# Tuning a minibinder against UPF0311 protein X566_07225

The target is UPF0311 protein X566_07225, or possibly one domain of it, from a species of Afipia.

Target sequence: MQPSALAAEYAFTFEVEIGEAIDAGDVGYGRRRLVAITGGTLQGPGISGTILPGGADSMLIRRDGMVEIDVRSAVRMDDGSNVYVENRGIRVGPNDEAERIRRGETVGPGEIYFRMVLRFETASETYRWLTRAIFIGQVRRRAGGLTIAVYRVP

Starting binder, 89 residues: HFDEAEYERDMARLLALLEEALRRFPEQLGEAAEVVRAFLENPYKSDPYELFETIQDVRAENRLTPEQDELFYQILVQTVKVEDERAAR

Predicted complex (target, then binder):
Amino acid sequence: MQPSALAAEYAFTFEVEIGEAIDAGDVGYGRRRLVAITGGTLQGPGISGTILPGGADSMLIRRDGMVEIDVRSAVRMDDGSNVYVENRGIRVGPNDEAERIRRGETVGPGEIYFRMVLRFETASETYRWLTRAIFIGQVRRRAGGLTIAVYRVP
Amino acid sequence: HFDEAEYERDMARLLALLEEALRRFPEQLGEAAEVVRAFLENPYKSDPYELFETIQDVRAENRLTPEQDELFYQILVQTVKVEDERAAR
């Protein structure tokens, strides 16, 4: 018997403002970058907040070109409560594209897979429901930031 | 080993390709045009990796003619060169 399809329900959108990327270089298994999160917003049906500065993406560009995302940040909700955010994900494009380019290969366009898993922590009773689910994010890049549509997995 | 003259030539070529993309294919760039403009305004302080991913997205999200795709691909090629040269510095 095959499992039922897993549904996801739209919850809210992050508009993330990113700042300086500090490049630590090749650490043997990839390139380590630390990308500042400088602000932004959380907005959805019945929910809003401000992304606080001080968070970061501790990203790893693997040798095969896949990117691992590892973000820690915080949101101040419009009622003044704070929510801690853990955001882990991957971005996958054409395999080894940069290295293939270096070898003189012509690399055609390919699909980009950019998804993340989000978890939240807070003492707020109003926002406790965030702490009791896993969320999935779909990401779109924009100038100076990212748009992340966040869905709750029921 | 870092070569300053080569870096300046590769950067100049990248900037020229970015200007050409804005002029010829603004519709295909869409929202990516803002990333391209920001890079052109301050190329030596801008992140070539952000540009690389942005152009990858443009190529993936649009149905491009061969001419359009070739230009965007050449931007990727030049971005890799600039990024590698910075890393050698």

On the target, the site spans strands carrying R31, R33, R91, R140 and R141, a helix bearing E97, I101 and R102, and the following loop around V107. The binder meets it mainly with helices 3 and 4.

All structures and binding effects described here are computed, and none has been measured. Each mutant is built on the current lead, the best design so far, and compared with it. Residues belong to the binder unless identified as the target's.

## L76F/E83Q

In helix 4, L76 grazes target E97 and I101, while E83 forms a salt bridge with target R31. The complex with L76F/E83Q is predicted to be looser than the starting one.

F76 makes fuller contact with the same neighbours, and Q83 stays against target R31 without the charge pairing. E31 also loses its bridge to target R140. Weaker electrostatics may outweigh the added packing, though the two changes cannot be separated.

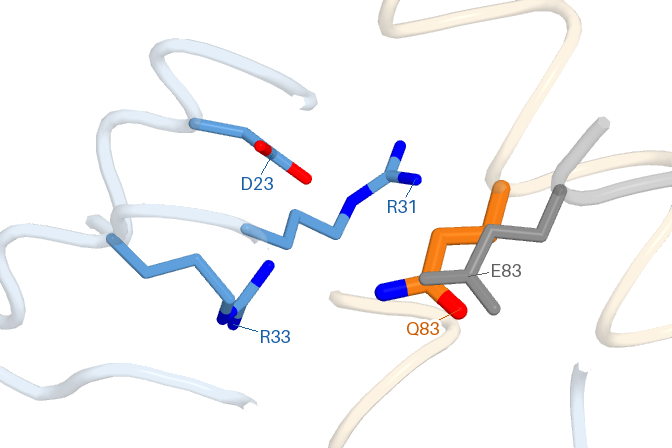
E83Q near target D23, R31 and R33, with the old side chain gray, the new one orange and target residues blue. Only one of the repeated predictions is pictured each time, with dashes for its possible hydrogen bonds; a bond that most other predictions lack is treated as absent in the text.

## R59Q/V77L

R59 in helix 3 pairs with target E97, hydrogen-bonds to the backbone of target V107 and lies along target G108 and P109. V77 in helix 4 rests on target I101. With R59Q/V77L, predicted target engagement is greatly reduced.

L77 keeps its contact, but Q59 hardly reaches the target, and Y73 loses its hold on target I101 and its hydrogen bond to target V107. Glutamine probably lacks the length and charge to tie the target's helix and loop together.

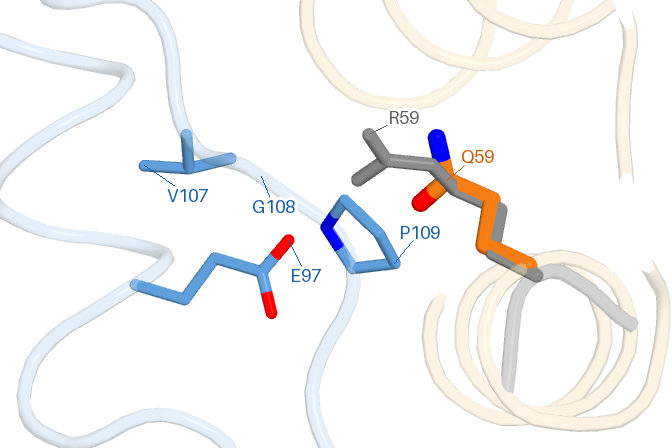
R59Q with target E97, V107, G108 and P109.

## D47G/R59H

D47, in the loop before helix 3, bridges to target R33, and R59 spans target E97 and the nearby loop. The D47G/R59H form is predicted to grip the target far less tightly.

This binder cannot be placed reliably, so there are no contacts to read. Removing both charged partners is a plausible cause.

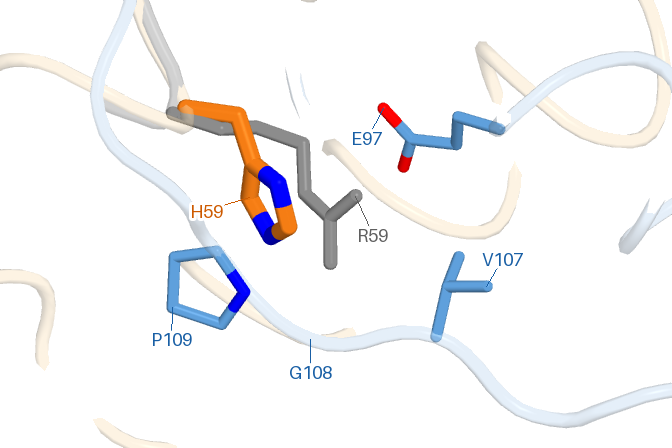
R59H with target E97, V107, G108 and P109.

## E34D/E53A/R59N

E34 in helix 2 skims target A143. In helix 3, E53 pairs with target R91 and R141, and R59 with target E97. E34D/E53A/R59N is computed to be unfavorable for binding.

D34 remains peripheral. A53 keeps the backbone hydrogen bond to target R91 but cannot form salt bridges, and N59 only brushes target P109. A new bridge from E50 to target R141 may cushion those losses.

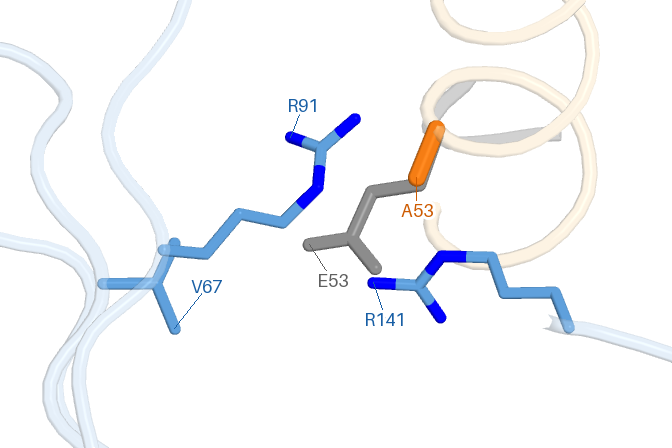
E53A with target V67, R91 and R141.

## E34D

Here E34, at the fringe beside target A143, is shortened alone. E34D is expected to make the binder neither tighter nor looser, and is not kept.

D34 makes the same glancing contact, which suggests that the previous mutant suffered from its changes at 53 and 59.

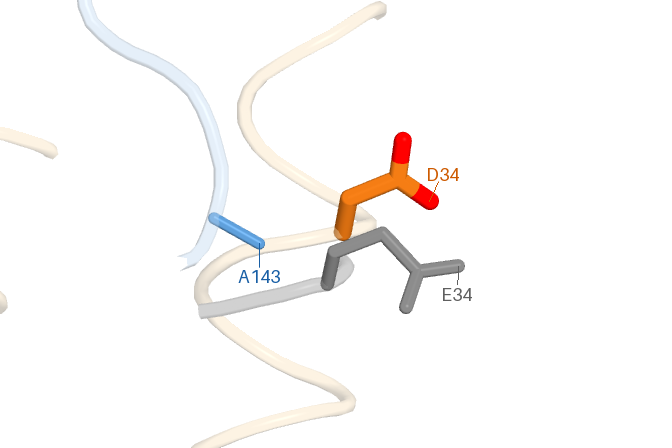
E34D with target A143.

## E50K/E53P/A60G

These all sit in helix 3: E50 lightly contacts target R141, R142 and G144, E53 bridges target R91 and R141, and A60 grazes target G110 and I112. The complex bearing E50K/E53P/A60G is predicted to be much looser.

No dependable binding arrangement emerges. Proline and glycine tend to destabilize helices, and lysine brings positive charge toward arginines, so both shape and charge may suffer.

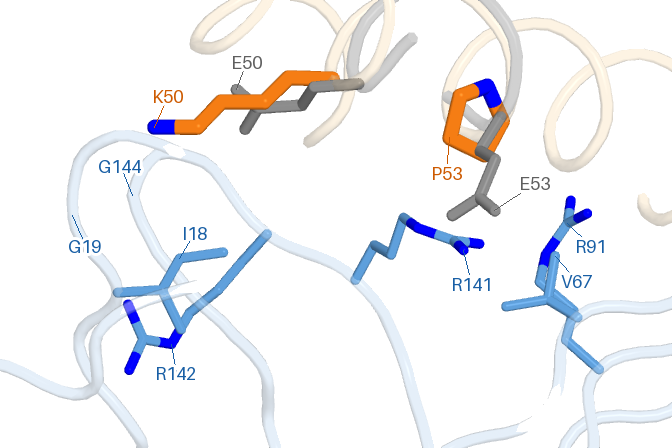
E53P and E50K with target residues including R91, R141, R142 and G144.

## E31D

E31 in helix 2 forms a salt bridge with target R140. With E31D, modelled engagement is comparable, and the starting design remains the current lead.

The shorter acid has no lasting target contact, while E34 settles against target A143. This particular bridge seems to contribute little.

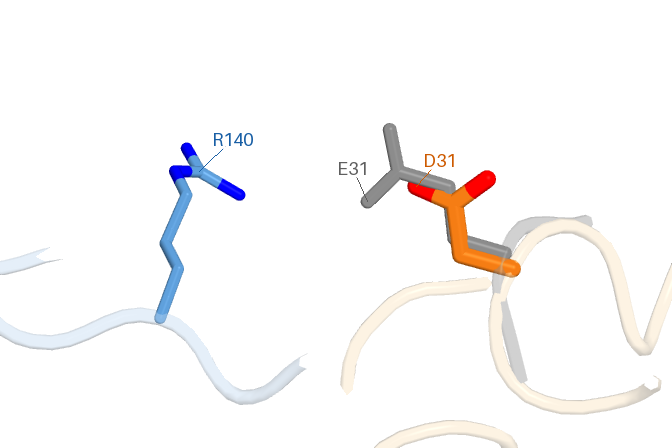
E31D with target R140.

## E41A/E50D/E83D

E41 in helix 2 makes no consistent target contact, E50 just reaches target R141, and E83 pairs with target R31. The E41A/E50D/E83D form is predicted to grip more tightly and becomes the current lead.

D50 now bridges to target R141, as does D57. D83 retains the pairing with target R31, and A41 stays off the interface. Better charge pairing around target R141 is the likeliest explanation, although no change is tested alone.

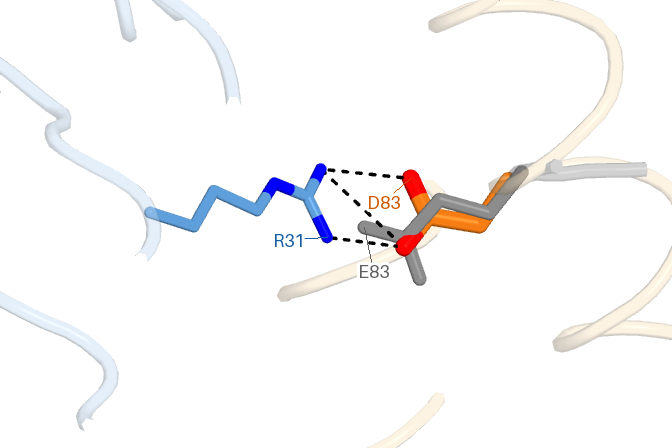
E83D with target R31.

## E31Q/E34K/D84K

E31 pairs with target R140, E34 skims target A143, and D84 in helix 4 pairs with target R102. E31Q/E34K/D84K is predicted to be strongly unfavorable.

The bridges disappear and K84 finds no stable partner, though K34 leans on target A143. Since E31D gave up its bridge without apparent cost, suspicion falls on the charge reversal at 84, or on the overall positive shift against an arginine-rich surface.

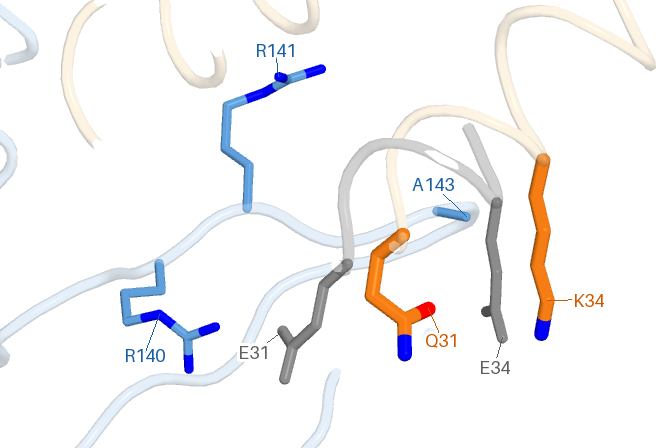
E31Q and E34K with target R140, R141 and A143.

## A87Q

A87, near the end of helix 4, has no persistent contact with the target. A87Q is expected to make a tighter binder and is carried forward.

Q87 lies against target R31 and hydrogen-bonds to it. A longer, neutral polar side chain probably extends the interface here without repelling the arginine.

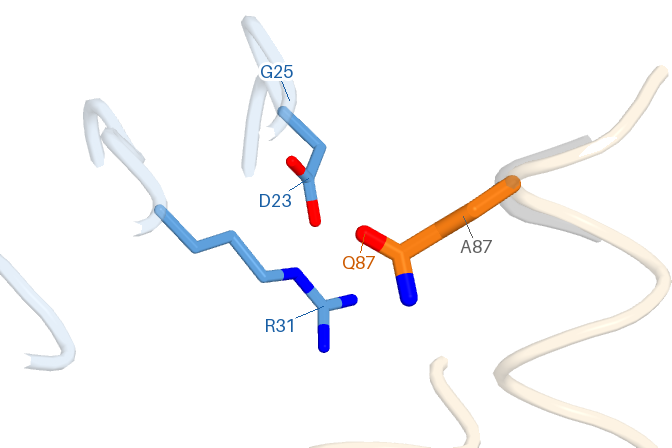
A87Q with target D23, G25 and R31.

## D83Y

D83, a helical turn from Q87, bridges to target R31. The complex with D83Y is predicted to be looser than with the current lead.

Y83 rests on target R31 and hydrogen-bonds to both it and target D23, but the salt bridge is gone. As E83Q hinted, negative charge seems to be worth more here than neutral contacts.

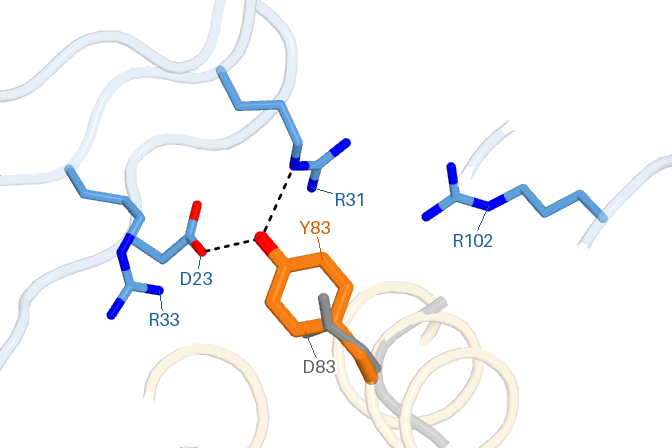
D83Y with target D23, R31, R33 and R102.

## R59Y/D83Q/D84W

R59, D83 and D84 pair with target E97, R31 and R102, respectively. With R59Y/D83Q/D84W, computed engagement falls sharply.

The binder's position on the target is too uncertain to interpret. Each replacement removes a complementary charge, and the bulky aromatic rings may also fit poorly.

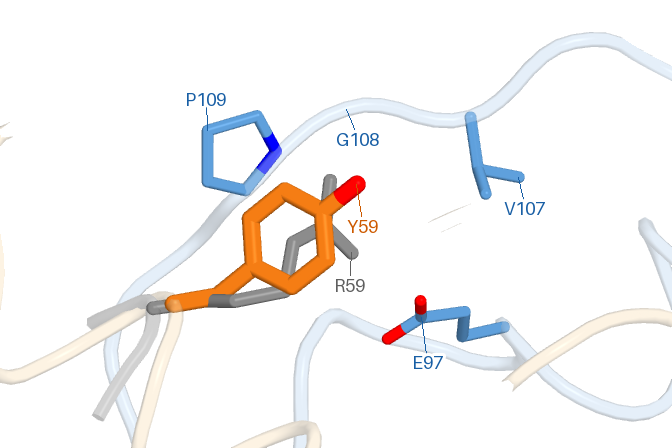
R59Y with target E97, V107, G108 and P109.

## Y49L/E53Q/V77Y

Y49 in helix 3 lies across target R31, R33 and I61, E53 bridges target R91 and R141, and V77 meets target I101. The Y49L/E53Q/V77Y form is predicted to hold the target much less tightly.

L49 no longer reaches target R31, and Q53 hydrogen-bonds to its arginine partners without balancing their charge. Y77 still meets target I101, but Y73 and Q87 lose hydrogen bonds to target V107 and R31, respectively. Neutralizing position 53 probably contributes, though the size changes at 49 and 77 could matter as much.

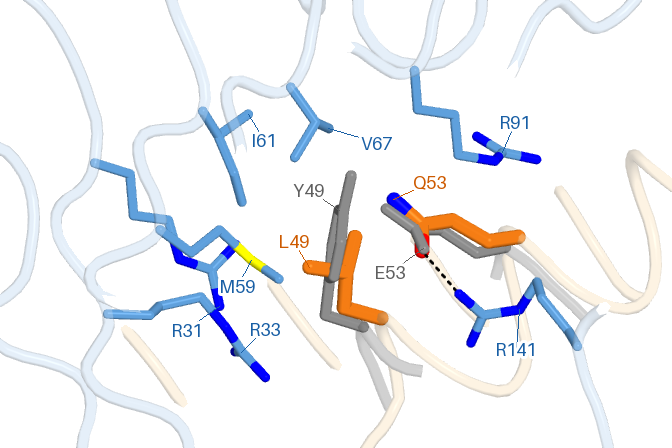
E53Q and Y49L with target residues including R31, R33, I61, R91 and R141.

## D47N

The loop residue D47 pairs with target R33, and asparagine is its uncharged counterpart of similar shape. D47N is computed to be highly unfavorable for binding.

N47 only brushes target A21, R31 and R33. D50 switches from target R141 to target R33, and Q87 loses its hydrogen bond. The charge at 47 appears both to hold target R33 and to leave D50 free for its usual partner.

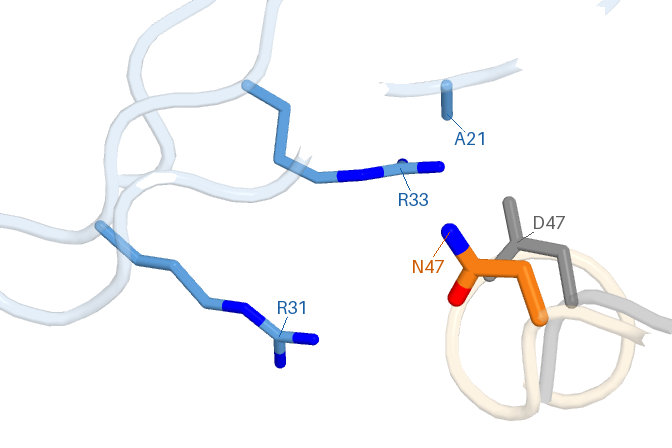
D47N with target A21, R31 and R33.

## H1G/P48A

Neither H1, at the N terminus, nor P48, at the start of helix 3, contacts the target consistently. H1G/P48A is predicted to make the binder tighter, and both changes join the current lead.

The new residues also stay off the target, so direct contacts do not explain the gain. Elsewhere, target R141 gains backbone hydrogen bonds with D50 and E53 and a hydrogen bond with T54, while Q87 keeps touching target R31 without its hydrogen bond. Replacing proline may let helix 3 seat better, but its effect is not isolated.

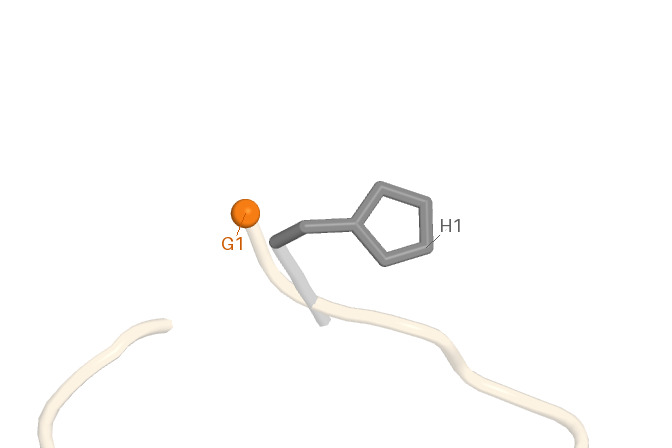
H1G, with no target residue close enough to be drawn.

## Q56N/D69I

Q56 in helix 3 hydrogen-bonds to target R91 and E97, and D69 in helix 4 sits against target P109. The modelled complex with Q56N/D69I is far looser.

I69 preserves its contact, but N56 gives up those hydrogen bonds and rests on target P94. D50 and E53 also lose backbone hydrogen bonds to target R141 and R91, respectively. An amide one methylene shorter probably cannot sustain this network, though D69I may share the blame.

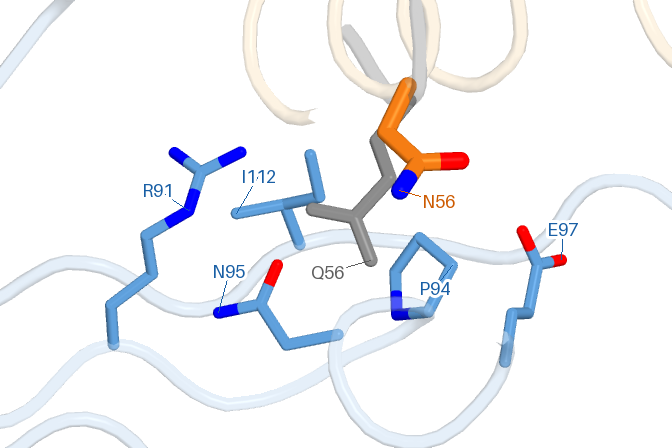
Q56N with target R91, P94, N95, E97 and I112.

## A60L

A60 in helix 3 makes only light contact with target G110 and I112. With A60L, predicted engagement is much reduced.

L60 presses against target I112, but D69 loses contact with target P109, Y73 leaves target T106, and E53 loses its backbone hydrogen bond to target R91. The larger side chain seems to act as a wedge, gaining local contact while displacing the surrounding interface.

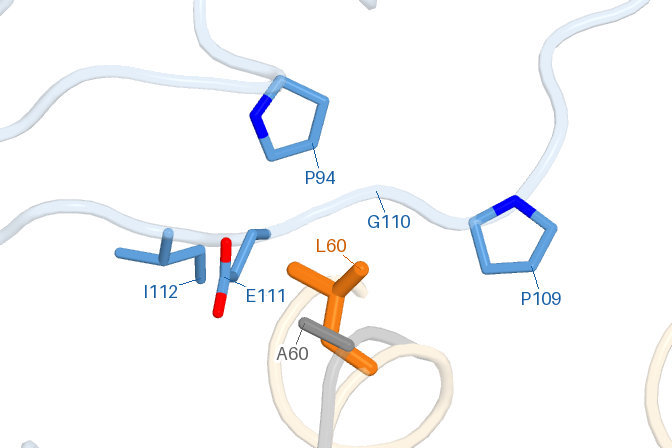
A60L with target P94, P109, G110, E111 and I112.

## D50E/Q87K

D50 holds target R141 through a salt bridge and a backbone hydrogen bond, while Q87 lies against target R31. The D50E/Q87K form is expected to grip far less tightly.

E50 has no stable target contact, and the hydrogen bonds that E53 and T54 had gained with target R141 disappear. K87 puts positive charge near target R31 and R102. Both the longer acid and this repulsion plausibly contribute.

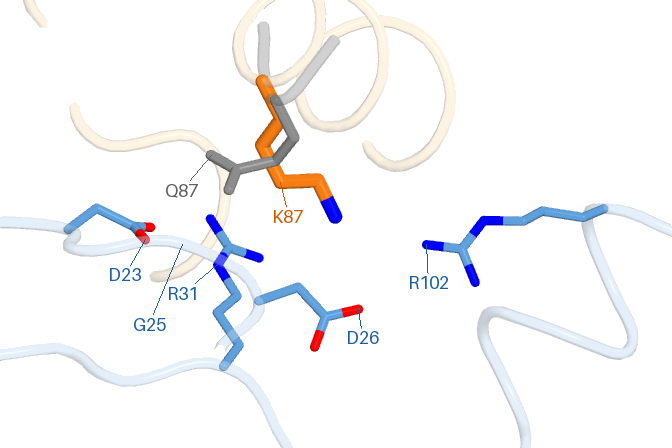
Q87K with target D23, G25, D26, R31 and R102.

## H1G/E41A/P48A/E50D/E83D/A87Q

The best design overall combines these six changes. It is predicted to bind far better than the start, and its interface is modelled with confidence.

Final sequence: GFDEAEYERDMARLLALLEEALRRFPEQLGEAAEVVRAFLANPYKSDAYDLFETIQDVRAENRLTPEQDELFYQILVQTVKVDDERQAR

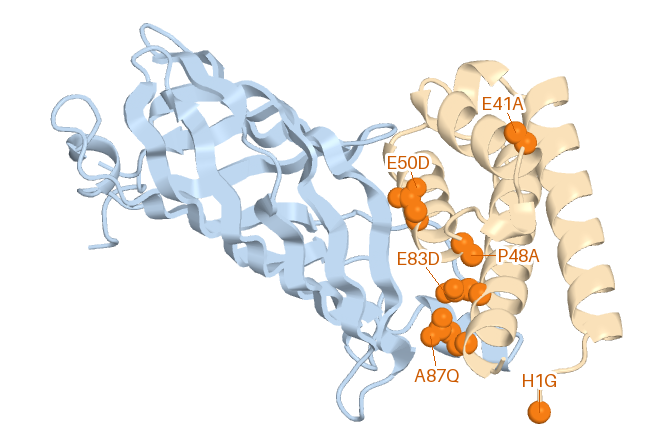
The whole final complex, with the target pale blue, the binder pale orange and side chains that differ from the start as orange spheres.

## What this target wants from a binder

The predictions favor acids placed precisely against the target's arginines. D47 facing target R33 and D83 facing target R31 have the clearest support, since each is replaced alone. Combined changes also point to D50 at target R141, E53 between target R91 and R141, and D84 at target R102. Length appears to matter too, with aspartate preferred at 50 and glutamine at 56.

Along the target's helix and loop, the favored designs keep arginine at 59 to reach target E97 and V107, and a small residue at 60. Neutral glutamine at 87 suits target R31. Y49, F52, Y73, V77 and V80 supply aromatic and aliphatic packing, and D57 adds charge pairing, though none is probed alone. Positions 31 and 34 tolerate a shorter acid.

The predictions argue against neutralizing the central acids, placing lysine beside the target's arginines, adding bulk at 60 and, less certainly, putting helix breakers in helix 3. Extra local contact is not expected to pay when it costs a key salt bridge or displaces the rest of the interface.